The target was the ribosomal protein S18 acetylase RimI-like enzyme from Planococcus.

Target sequence: MEDATGRMSREEAVQLLAYATSVEHAANEYDEYAASETMELYGFADRERVVGCIGAAFIQPSELKIRHIAVLPSARGKGYGKKMVEAIQEKLHPHSIIAETDREAVGFYRSIGFNVTSLGEKYPGVERFYCQLVK

Starting nanobody, numbered sequentially rather than by an antibody scheme: QVQLQESGGGLVQAGGSLRLSCAASGSIVSTYRMGWYRQAPGKQRELVAVIMGSYTMYADSVKGRFTISRDNAKNTVYLQMDSLRPEDTAVYYCNAARRNSLGPGYWGQGTQVTVSS

Structure prediction before any mutation:
């Protein structure tokens, strides 16, 4: 799996972001990354096909927040989510990585070594989780 | 290929000041994420300061004492270090990384800063 950030098209990025947020919000999220000095969106390829993305924000010195992480449905089950987080660690050398997520995604963070804390229900029936990986 | 050259390290008494410089071999300082890291003996390398566009960030341990800046015309990044403490003793490394890229960044060879009590 290779860094494809420089060759990932807008259309590919928006498609991937829609899996992490929604079809309605994906283009706006892409535009926020493109305009930001503190957020970056990275693309990843398998055999020249862009299959995943990870969007990160610099929150504090040496602290990164994963804002979006997505893998194409056809490329899931190959450990690409973990590899993308590892690539962030190798590139940016953070002291910690954080994420806020829901019940459907929290298992992923737990499986790759994040400590997970419930934030309770922000809305009725919608539990949020704070996830943190400290090096 | 980018090459980075640090200078300005040395021995200084606690409470003193030093200014580190990082000269880059290309016109990249205005567009890359430029950073200073440090590594003390037996410790992991840690981020000290970063500058990206108009945005700067500092480690809590140096906030208010250290200032990162750049001169785009000279393609050089600086770290002004004031109110130095013995715990600031480390090798200081300049780092340059393309924005929106996961390729390995470029590192200088490092410059030693030693703060005596």
């Amino acid at each position: 799996m290779e860094d494809a950030t420089g060759r990932m098209s807008r259309e590919e990025a928006v498609q991937l972001l829609a899996y992490a947020t929604s079809v309605e919000h994906a283009a706006n999220e892409y535009d926020e990354y493109a305009a930001s000095e503190t957020m970056e969106l990275y693309g990843f390829a398998d055999r020249e096909r862009v299959v995943g993305c990870i969007g990160a924000a610099f929150i504090q010195p040496s602290e990164l927040k994963i804002r979006h992480i997505a893998v194409l449905p056809s490329a899931r089950g190959k450990g690409y989510g973990k590899k993308m987080v590892e690539a962030i660690q190798e590139k940016l050398h953070p002291h910690s990585i954080i994420a806020e997520t829901d019940r459907e995604a929290v298992g992923f963070y737990r499986s790759i070594g994040f400590n997970v804390t419930s934030l309770g229900e922000k809305y009725p029936g919608v539990e949020r989780f704070y996830c943190q990986l400290v090096k | 290929q980018v090459q980075l050259q640090e200078s300005g390290g040395g021995l200084v008494q606690a409470g003193g000041s030093l200014r580190l410089s990082c000269a880059a071999s290309g016109s990249i300082v205005s567009t890359y994420r430029m950073g200073w890291y440090r590594q003390a003996p037996g410790k992991q390398r840690e981020l000290v300061a970063v500058i990206m566009g108009s945005y700067t960030m500092y480690a809590d341990s140096v906030k208010g004492r250290f200032t990162i800046s750049r001169d785009n015309a000279k393609n050089t990044v600086y770290l002004q270090m004031d109110s130095l403490r013995p715990e600031d003793t480390a090798v200081y490394y300049c780092n340059a990384a393309r924005r929106n890229s996961l390729g390995p960044g470029y590192w200088g060879q490092g410059t030693q800063v030693t703060v005596s009590s």

Every structure and outcome described here came from computational prediction, and none was confirmed by experiment.

## Round 1: S54N

The S54N substitution in CDR2 left predicted affinity essentially unchanged. Serine had hydrogen-bonded to target E37 through both backbone and side chain, whereas asparagine kept only the backbone bond. The side-chain bond therefore seemed to contribute little. The starting design remained the baseline, the best design so far.

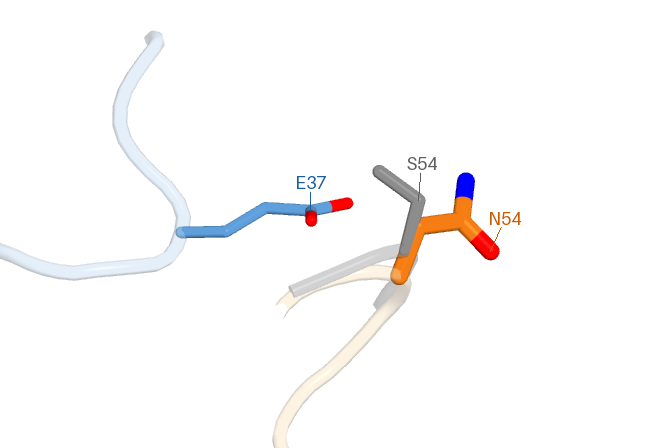
S54N beside target E37, with the old side chain in gray, the new one in orange and the target in blue. Each close-up shows one of several predicted models, with close polar atoms joined by dashes; the discussion ignores those that don't recur across predictions.

## Round 2: S101K

With S101K in CDR3, the nanobody was expected to be a weaker binder. Serine had formed a hydrogen bond to target D3 and a backbone bond to target K91, and the variant could not be placed reliably on the target. Lysine might in principle pair with D3, but it may have been too long for the site or repelled by K91. Serine was kept.

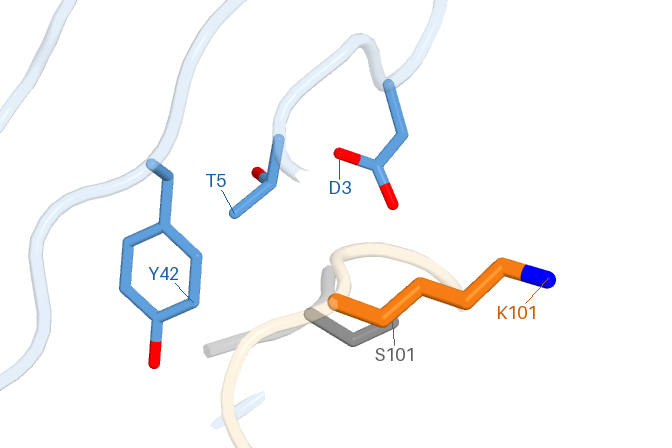
S101K with target D3, T5 and Y42.

## Round 3: R99H

R99H, also in CDR3, came out far behind in the prediction. Arginine had hydrogen-bonded to the backbone of target S36, rested against E37 and formed a salt bridge with E40. With histidine, no convincing complex emerged. A shorter, mostly neutral aromatic side chain plausibly fitted this acidic stretch less well than a flexible, charged one, and the baseline stood.

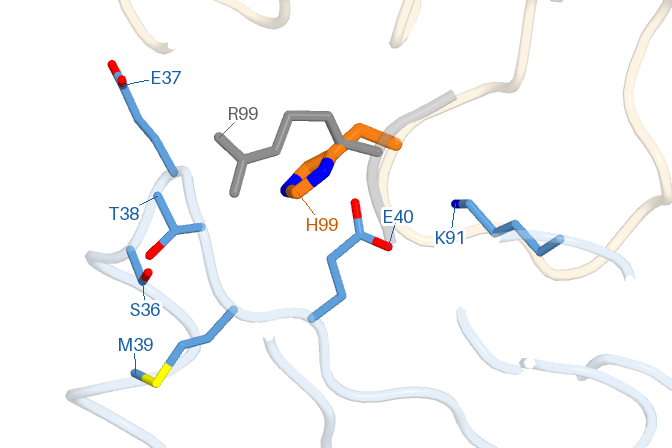
R99H with target residues S36 to E40 and K91.

## Round 4: Y55N

When Y55N was introduced into CDR2, predicted affinity rose. Tyrosine had lain against target T38. Asparagine preserved that contact and added a hydrogen bond to target E37, whose carboxylate is a natural partner for an amide donor. Either the new bond or the smaller side chain could have accounted for the gain. This variant became the baseline.

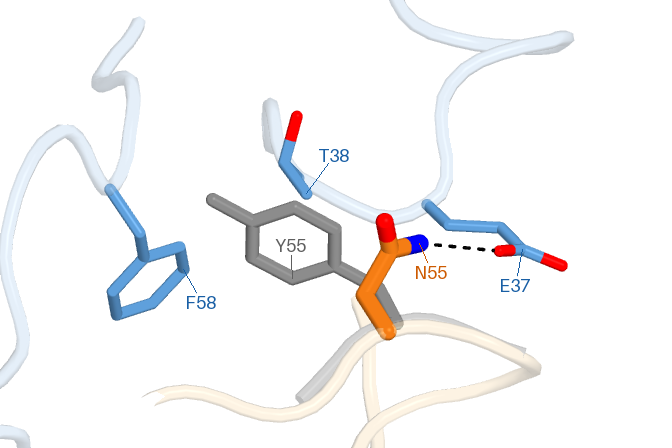
Y55N with target E37, T38 and F58.

## Round 5: L102E

L102E in CDR3 was expected to give a much weaker binder. Leucine had nestled among target D3, Y42, F44, I88 and K91, with a backbone hydrogen bond to D3, but the glutamate variant had no dependable binding mode. Burying a carboxylate among largely nonpolar groups, next to an acidic residue, was probably too costly. Leucine stayed.

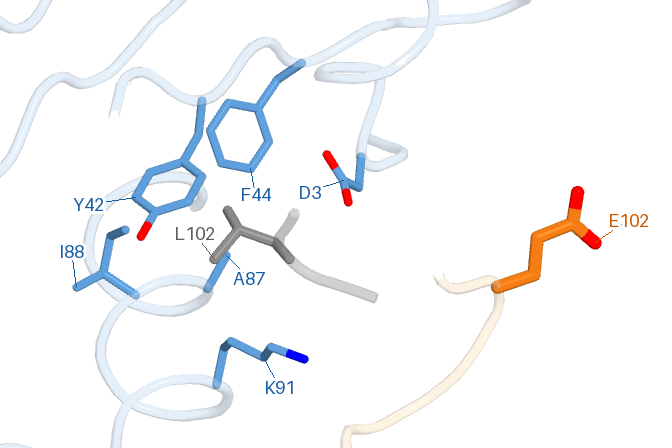
L102E overlaid on the baseline pose, with target D3, Y42, F44, I88 and K91.

## Round 6: R99Y

After R99Y, predicted affinity fell. In this baseline, arginine had bonded to the backbone of target S36 and leaned on E37, while tyrosine lay against target E40 instead. Nearby, binder N100 lost its packing against E40, and binder G103 lost its backbone bond to target D3. The ring appeared to disturb the seating of CDR3, and the substitution was dropped.

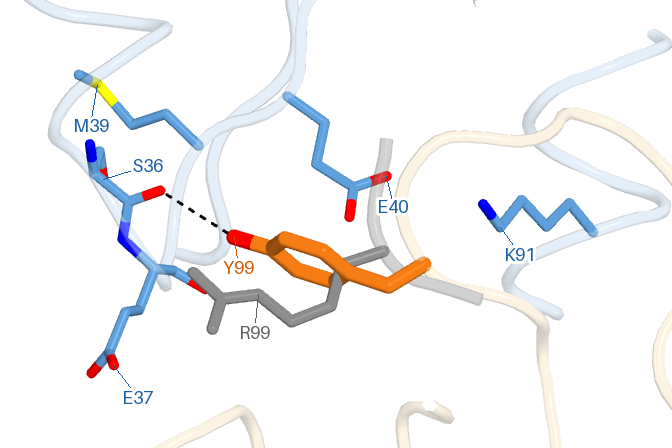
R99Y with target S36, E37, M39, E40 and K91.

## Round 7: M52Q/R99Y

The pair M52Q/R99Y came out far behind in the prediction and was not kept. M52 in CDR2 had contacted target F58, and R99 had engaged target S36 and E37; the double variant's position on the target was uncertain. Because R99Y alone had cost less, M52Q probably added to the loss, at least in this combination. A polar amide is generally a poorer partner than methionine for a phenyl ring.

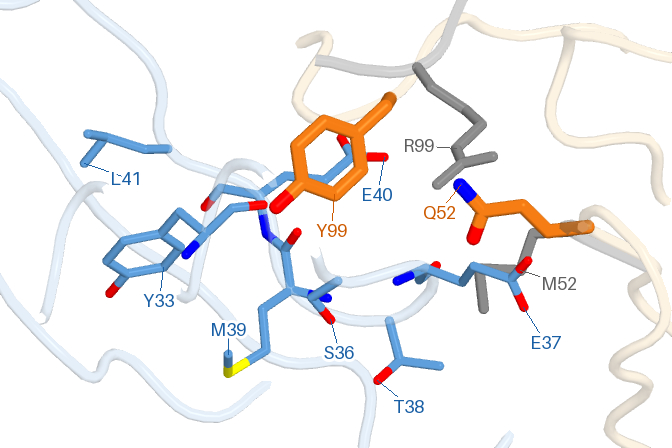
M52Q/R99Y overlaid on the baseline pose, with target Y33 and S36 to L41.

## Round 8: R33N

R33N in CDR1 made predicted affinity fall sharply. The binder's arginine had formed a salt bridge with target E40 while lying against target F58, and without it no reliable complex was modelled. Asparagine has neither the charge nor the reach of arginine, so it presumably could not serve both partners. R33 was retained.

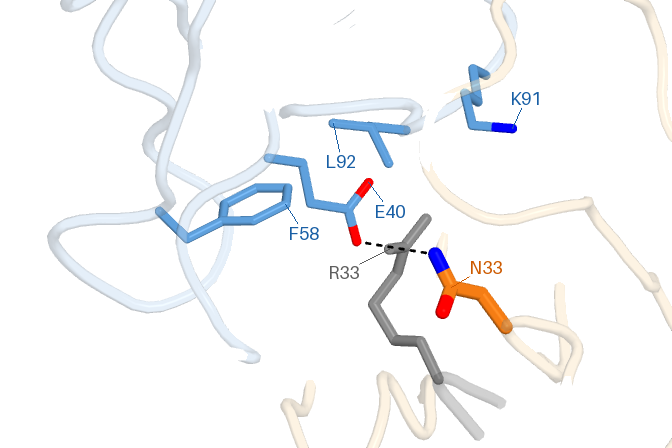
R33N with target E40, F58, K91 and L92.

## Round 9: M57F

The design carrying M57F in CDR2 was expected to be a far weaker binder. Methionine had fitted against target F58 and P61, whereas the variant found no well-defined placement. Both side chains are hydrophobic, which pointed to shape as the cause: a flexible chain can follow a surface that a rigid ring cannot. The baseline was unchanged.

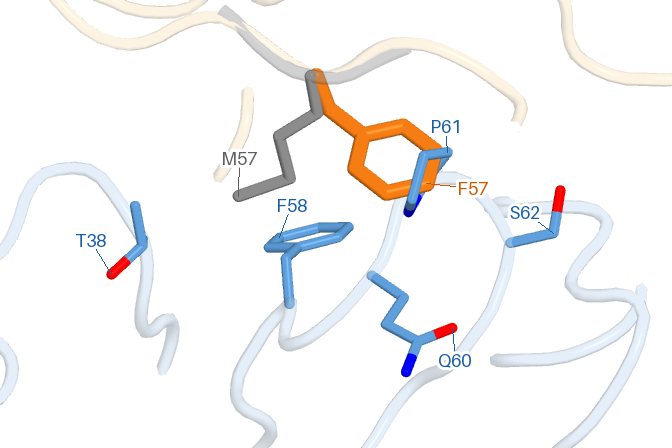
M57F overlaid on the baseline pose, with target T38, F58, Q60, P61 and S62.

## Round 10: P104F

With P104F in CDR3, predicted affinity fell steeply. Proline had made no consistent contact with the target, and the variant could not be positioned with confidence, so contacts did not explain the loss. Proline may have held the loop in a useful conformation, or there may have been no room for a phenyl ring. P104 remained.

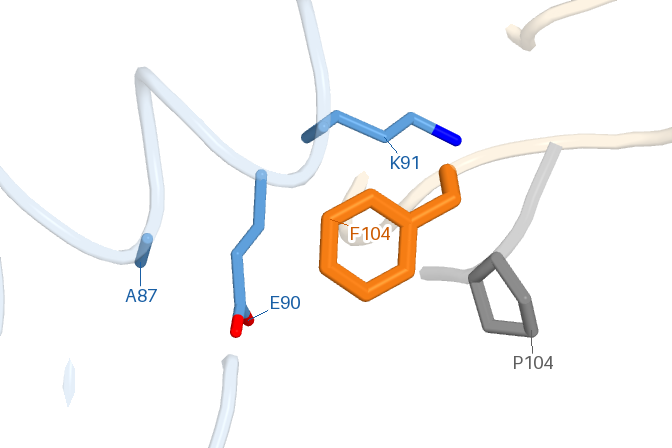
P104F overlaid on the baseline pose, with target A87, E90 and K91.

## Round 11: R99P

R99P came out about level with the baseline in the prediction and was not adopted. Proline gave up arginine's contacts with target S36 and E37 and only grazed E40. Those contacts were apparently dispensable, unless a stiffer loop made up for them. The earlier losses with histidine and tyrosine thus looked more like a poor fit of aromatic rings than a need for positive charge.

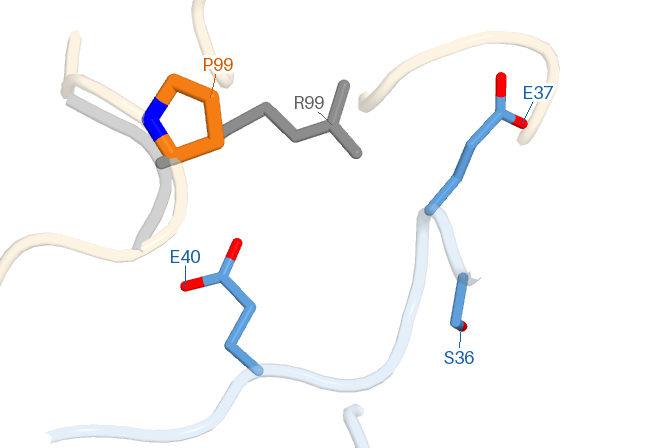
R99P with target S36, E37 and E40.

## Round 12: G103L

G103L in CDR3 was expected to yield a stronger binder. Glycine had made a backbone hydrogen bond to target D3, which leucine merely brushed, so the direct contacts offered no explanation. Replacing glycine restricts backbone freedom and might have favored the bound shape of the loop. The substitution joined Y55N in the new baseline.

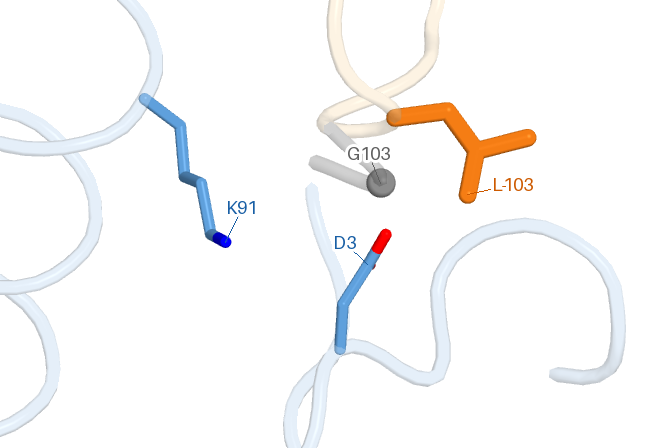
G103L with target D3 and K91.

## Round 13: R33W/N100K

Together, R33W/N100K brought a large fall in predicted affinity. Binder R33 had paired with target E40 and contacted F58, while N100 in CDR3 had rested against the same glutamate and formed a backbone bond to it. No trustworthy arrangement was found for the variant. Losing the salt bridge was a plausible cause, as with R33N, but the two substitutions could not be judged separately. Neither was carried forward.

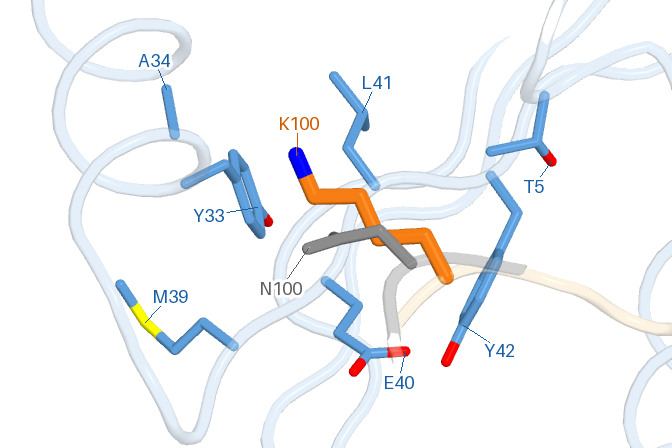
N100K overlaid on the baseline pose, with target T5, Y33, M39, E40 and Y42.

## Round 14: S54K

S54K came out behind in the prediction, and serine stayed. Like asparagine before it, lysine kept the backbone bond to target E37 and lost the side-chain bond. Since asparagine had been tolerated, that loss alone was an unlikely cause, and lysine's length or charge may have mattered more. Despite the neighboring glutamate, no salt bridge formed.

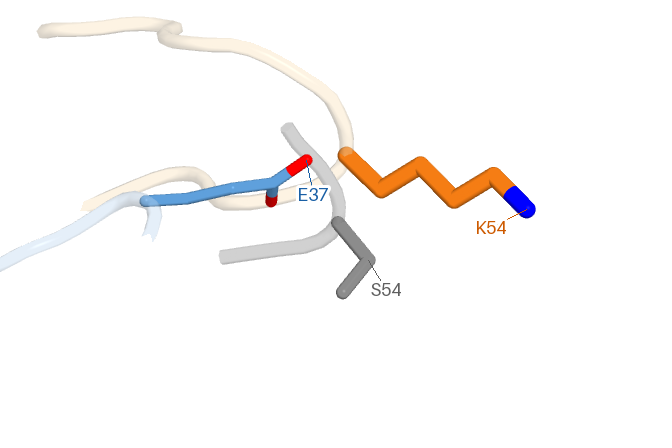
S54K beside target E37.

## Round 15: N100H/L102H

The N100H/L102H variant was expected to be a much weaker binder and was set aside. H100 kept the backbone bond to target E40 but no longer packed against it. H102 still met target D3, Y42 and F44 and gained hydrogen bonds to the backbone of E2 and G43, yet it lost leucine's contacts with the helix residues I88, K91 and L92.

Elsewhere, binder Y37 bonded to the backbone of target L92, binder R98 made a backbone bond to target K91, and binder R99 formed a salt bridge with target E40, while binder M57 left target Q60. The new polar contacts seemingly could not repay the lost packing, although each histidine's share was unresolved.

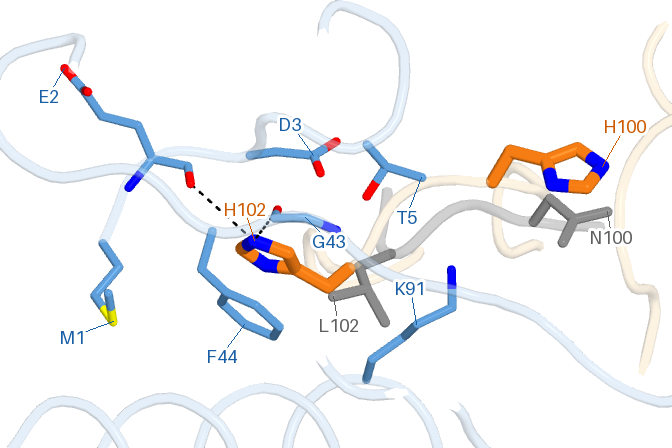
N100H/L102H with target E2, D3, T5, G43, F44 and K91.

## Round 16: N100Y

Under N100Y, predicted affinity fell. Tyrosine preserved asparagine's contacts with target E40, reached T5 and hydrogen-bonded to the backbone of target Y33 and M39. Binder Y37, R98 and R99 gained the same contacts as in the previous round. However, binder R33 lost its salt bridge to E40, M57 parted from target Q60, and L102 from target I88. The larger ring apparently shifted the interface at the expense of more valuable interactions, and asparagine was kept.

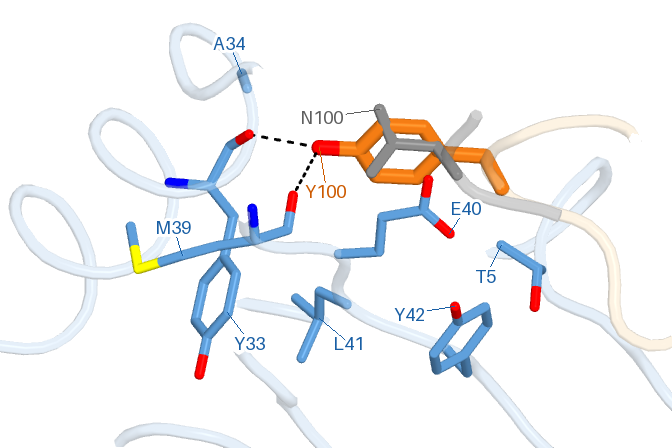
N100Y with target T5, Y33, M39, E40 and Y42.

## Round 17: I28S/N55V

I28S/N55V came out ahead in the prediction and became the baseline. Position 28 in CDR1 had no persistent target contact before or after. At position 55, valine stayed against target T38 but gave up the hydrogen bond to E37. That bond was evidently not essential, and compact size may have been what asparagine and valine both offered over tyrosine. Neither substitution was tried alone, so the gain could not be assigned to either.

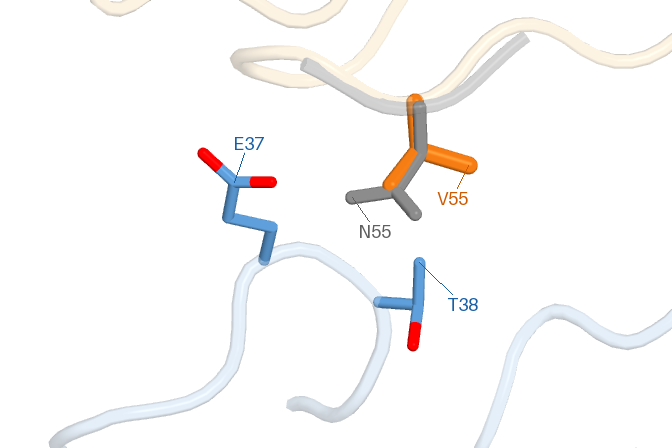
N55V with target E37 and T38.

## Round 18: A59M

A59M in CDR2 made no appreciable difference to predicted affinity. Alanine had only skimmed target P61, and methionine did no more. The position probably lay at the rim of the interface, where extra length found little to engage. Alanine was retained.

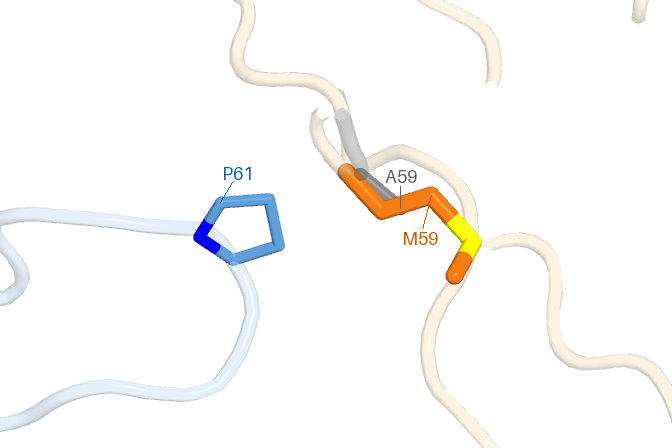
A59M beside target P61.

## The final design and the target's preferences

The best design was that of round 17. It carried I28S/Y55V/G103L relative to the starting nanobody, was expected to be a far stronger binder, and had a confidently modelled interface.

Final sequence: QVQLQESGGGLVQAGGSLRLSCAASGSSVSTYRMGWYRQAPGKQRELVAVIMGSVTMYADSVKGRFTISRDNAKNTVYLQMDSLRPEDTAVYYCNAARRNSLLPGYWGQGTQVTVSS

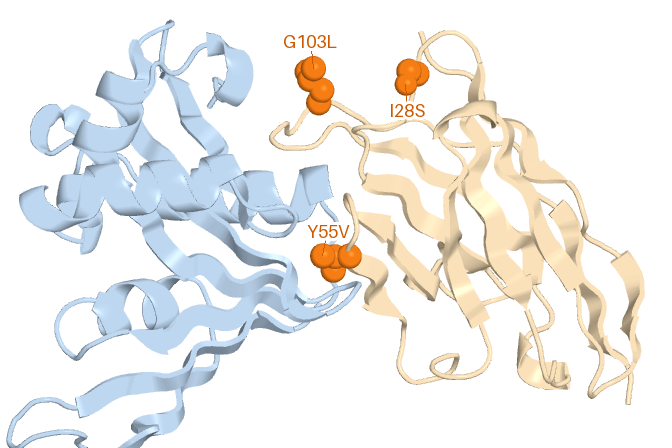
The final complex, with the target in pale blue, the binder in pale orange and the side chains that differ from the start as orange spheres.

The predictions favored a binder that covered two largely nonpolar patches with nonaromatic, hydrophobic side chains. Binder L102 occupied the patch formed by target Y42, F44, I88, K91 and L92, with a backbone bond to D3. Binder M52 and M57, joined by L47 and V50, covered the stretch from target F58 to P61. The favored polar contacts centered on two target glutamates: E40 received a salt bridge from binder R33 and a backbone bond from N100, and E37 was held by binder S54.

Around this core, the predictions favored a compact residue at binder position 55 against target T38, serine at 101, leucine over glycine at 103 and proline at 104, and they accepted arginine or proline at 99. They disfavored a negative charge at 102, lysine at 54 or 101, replacement of R33, probably a polar residue at 52, and aromatic rings at 57, 99, 100 or 104. Extra hydrogen bonds brought no predicted benefit when the established packing was lost along the way.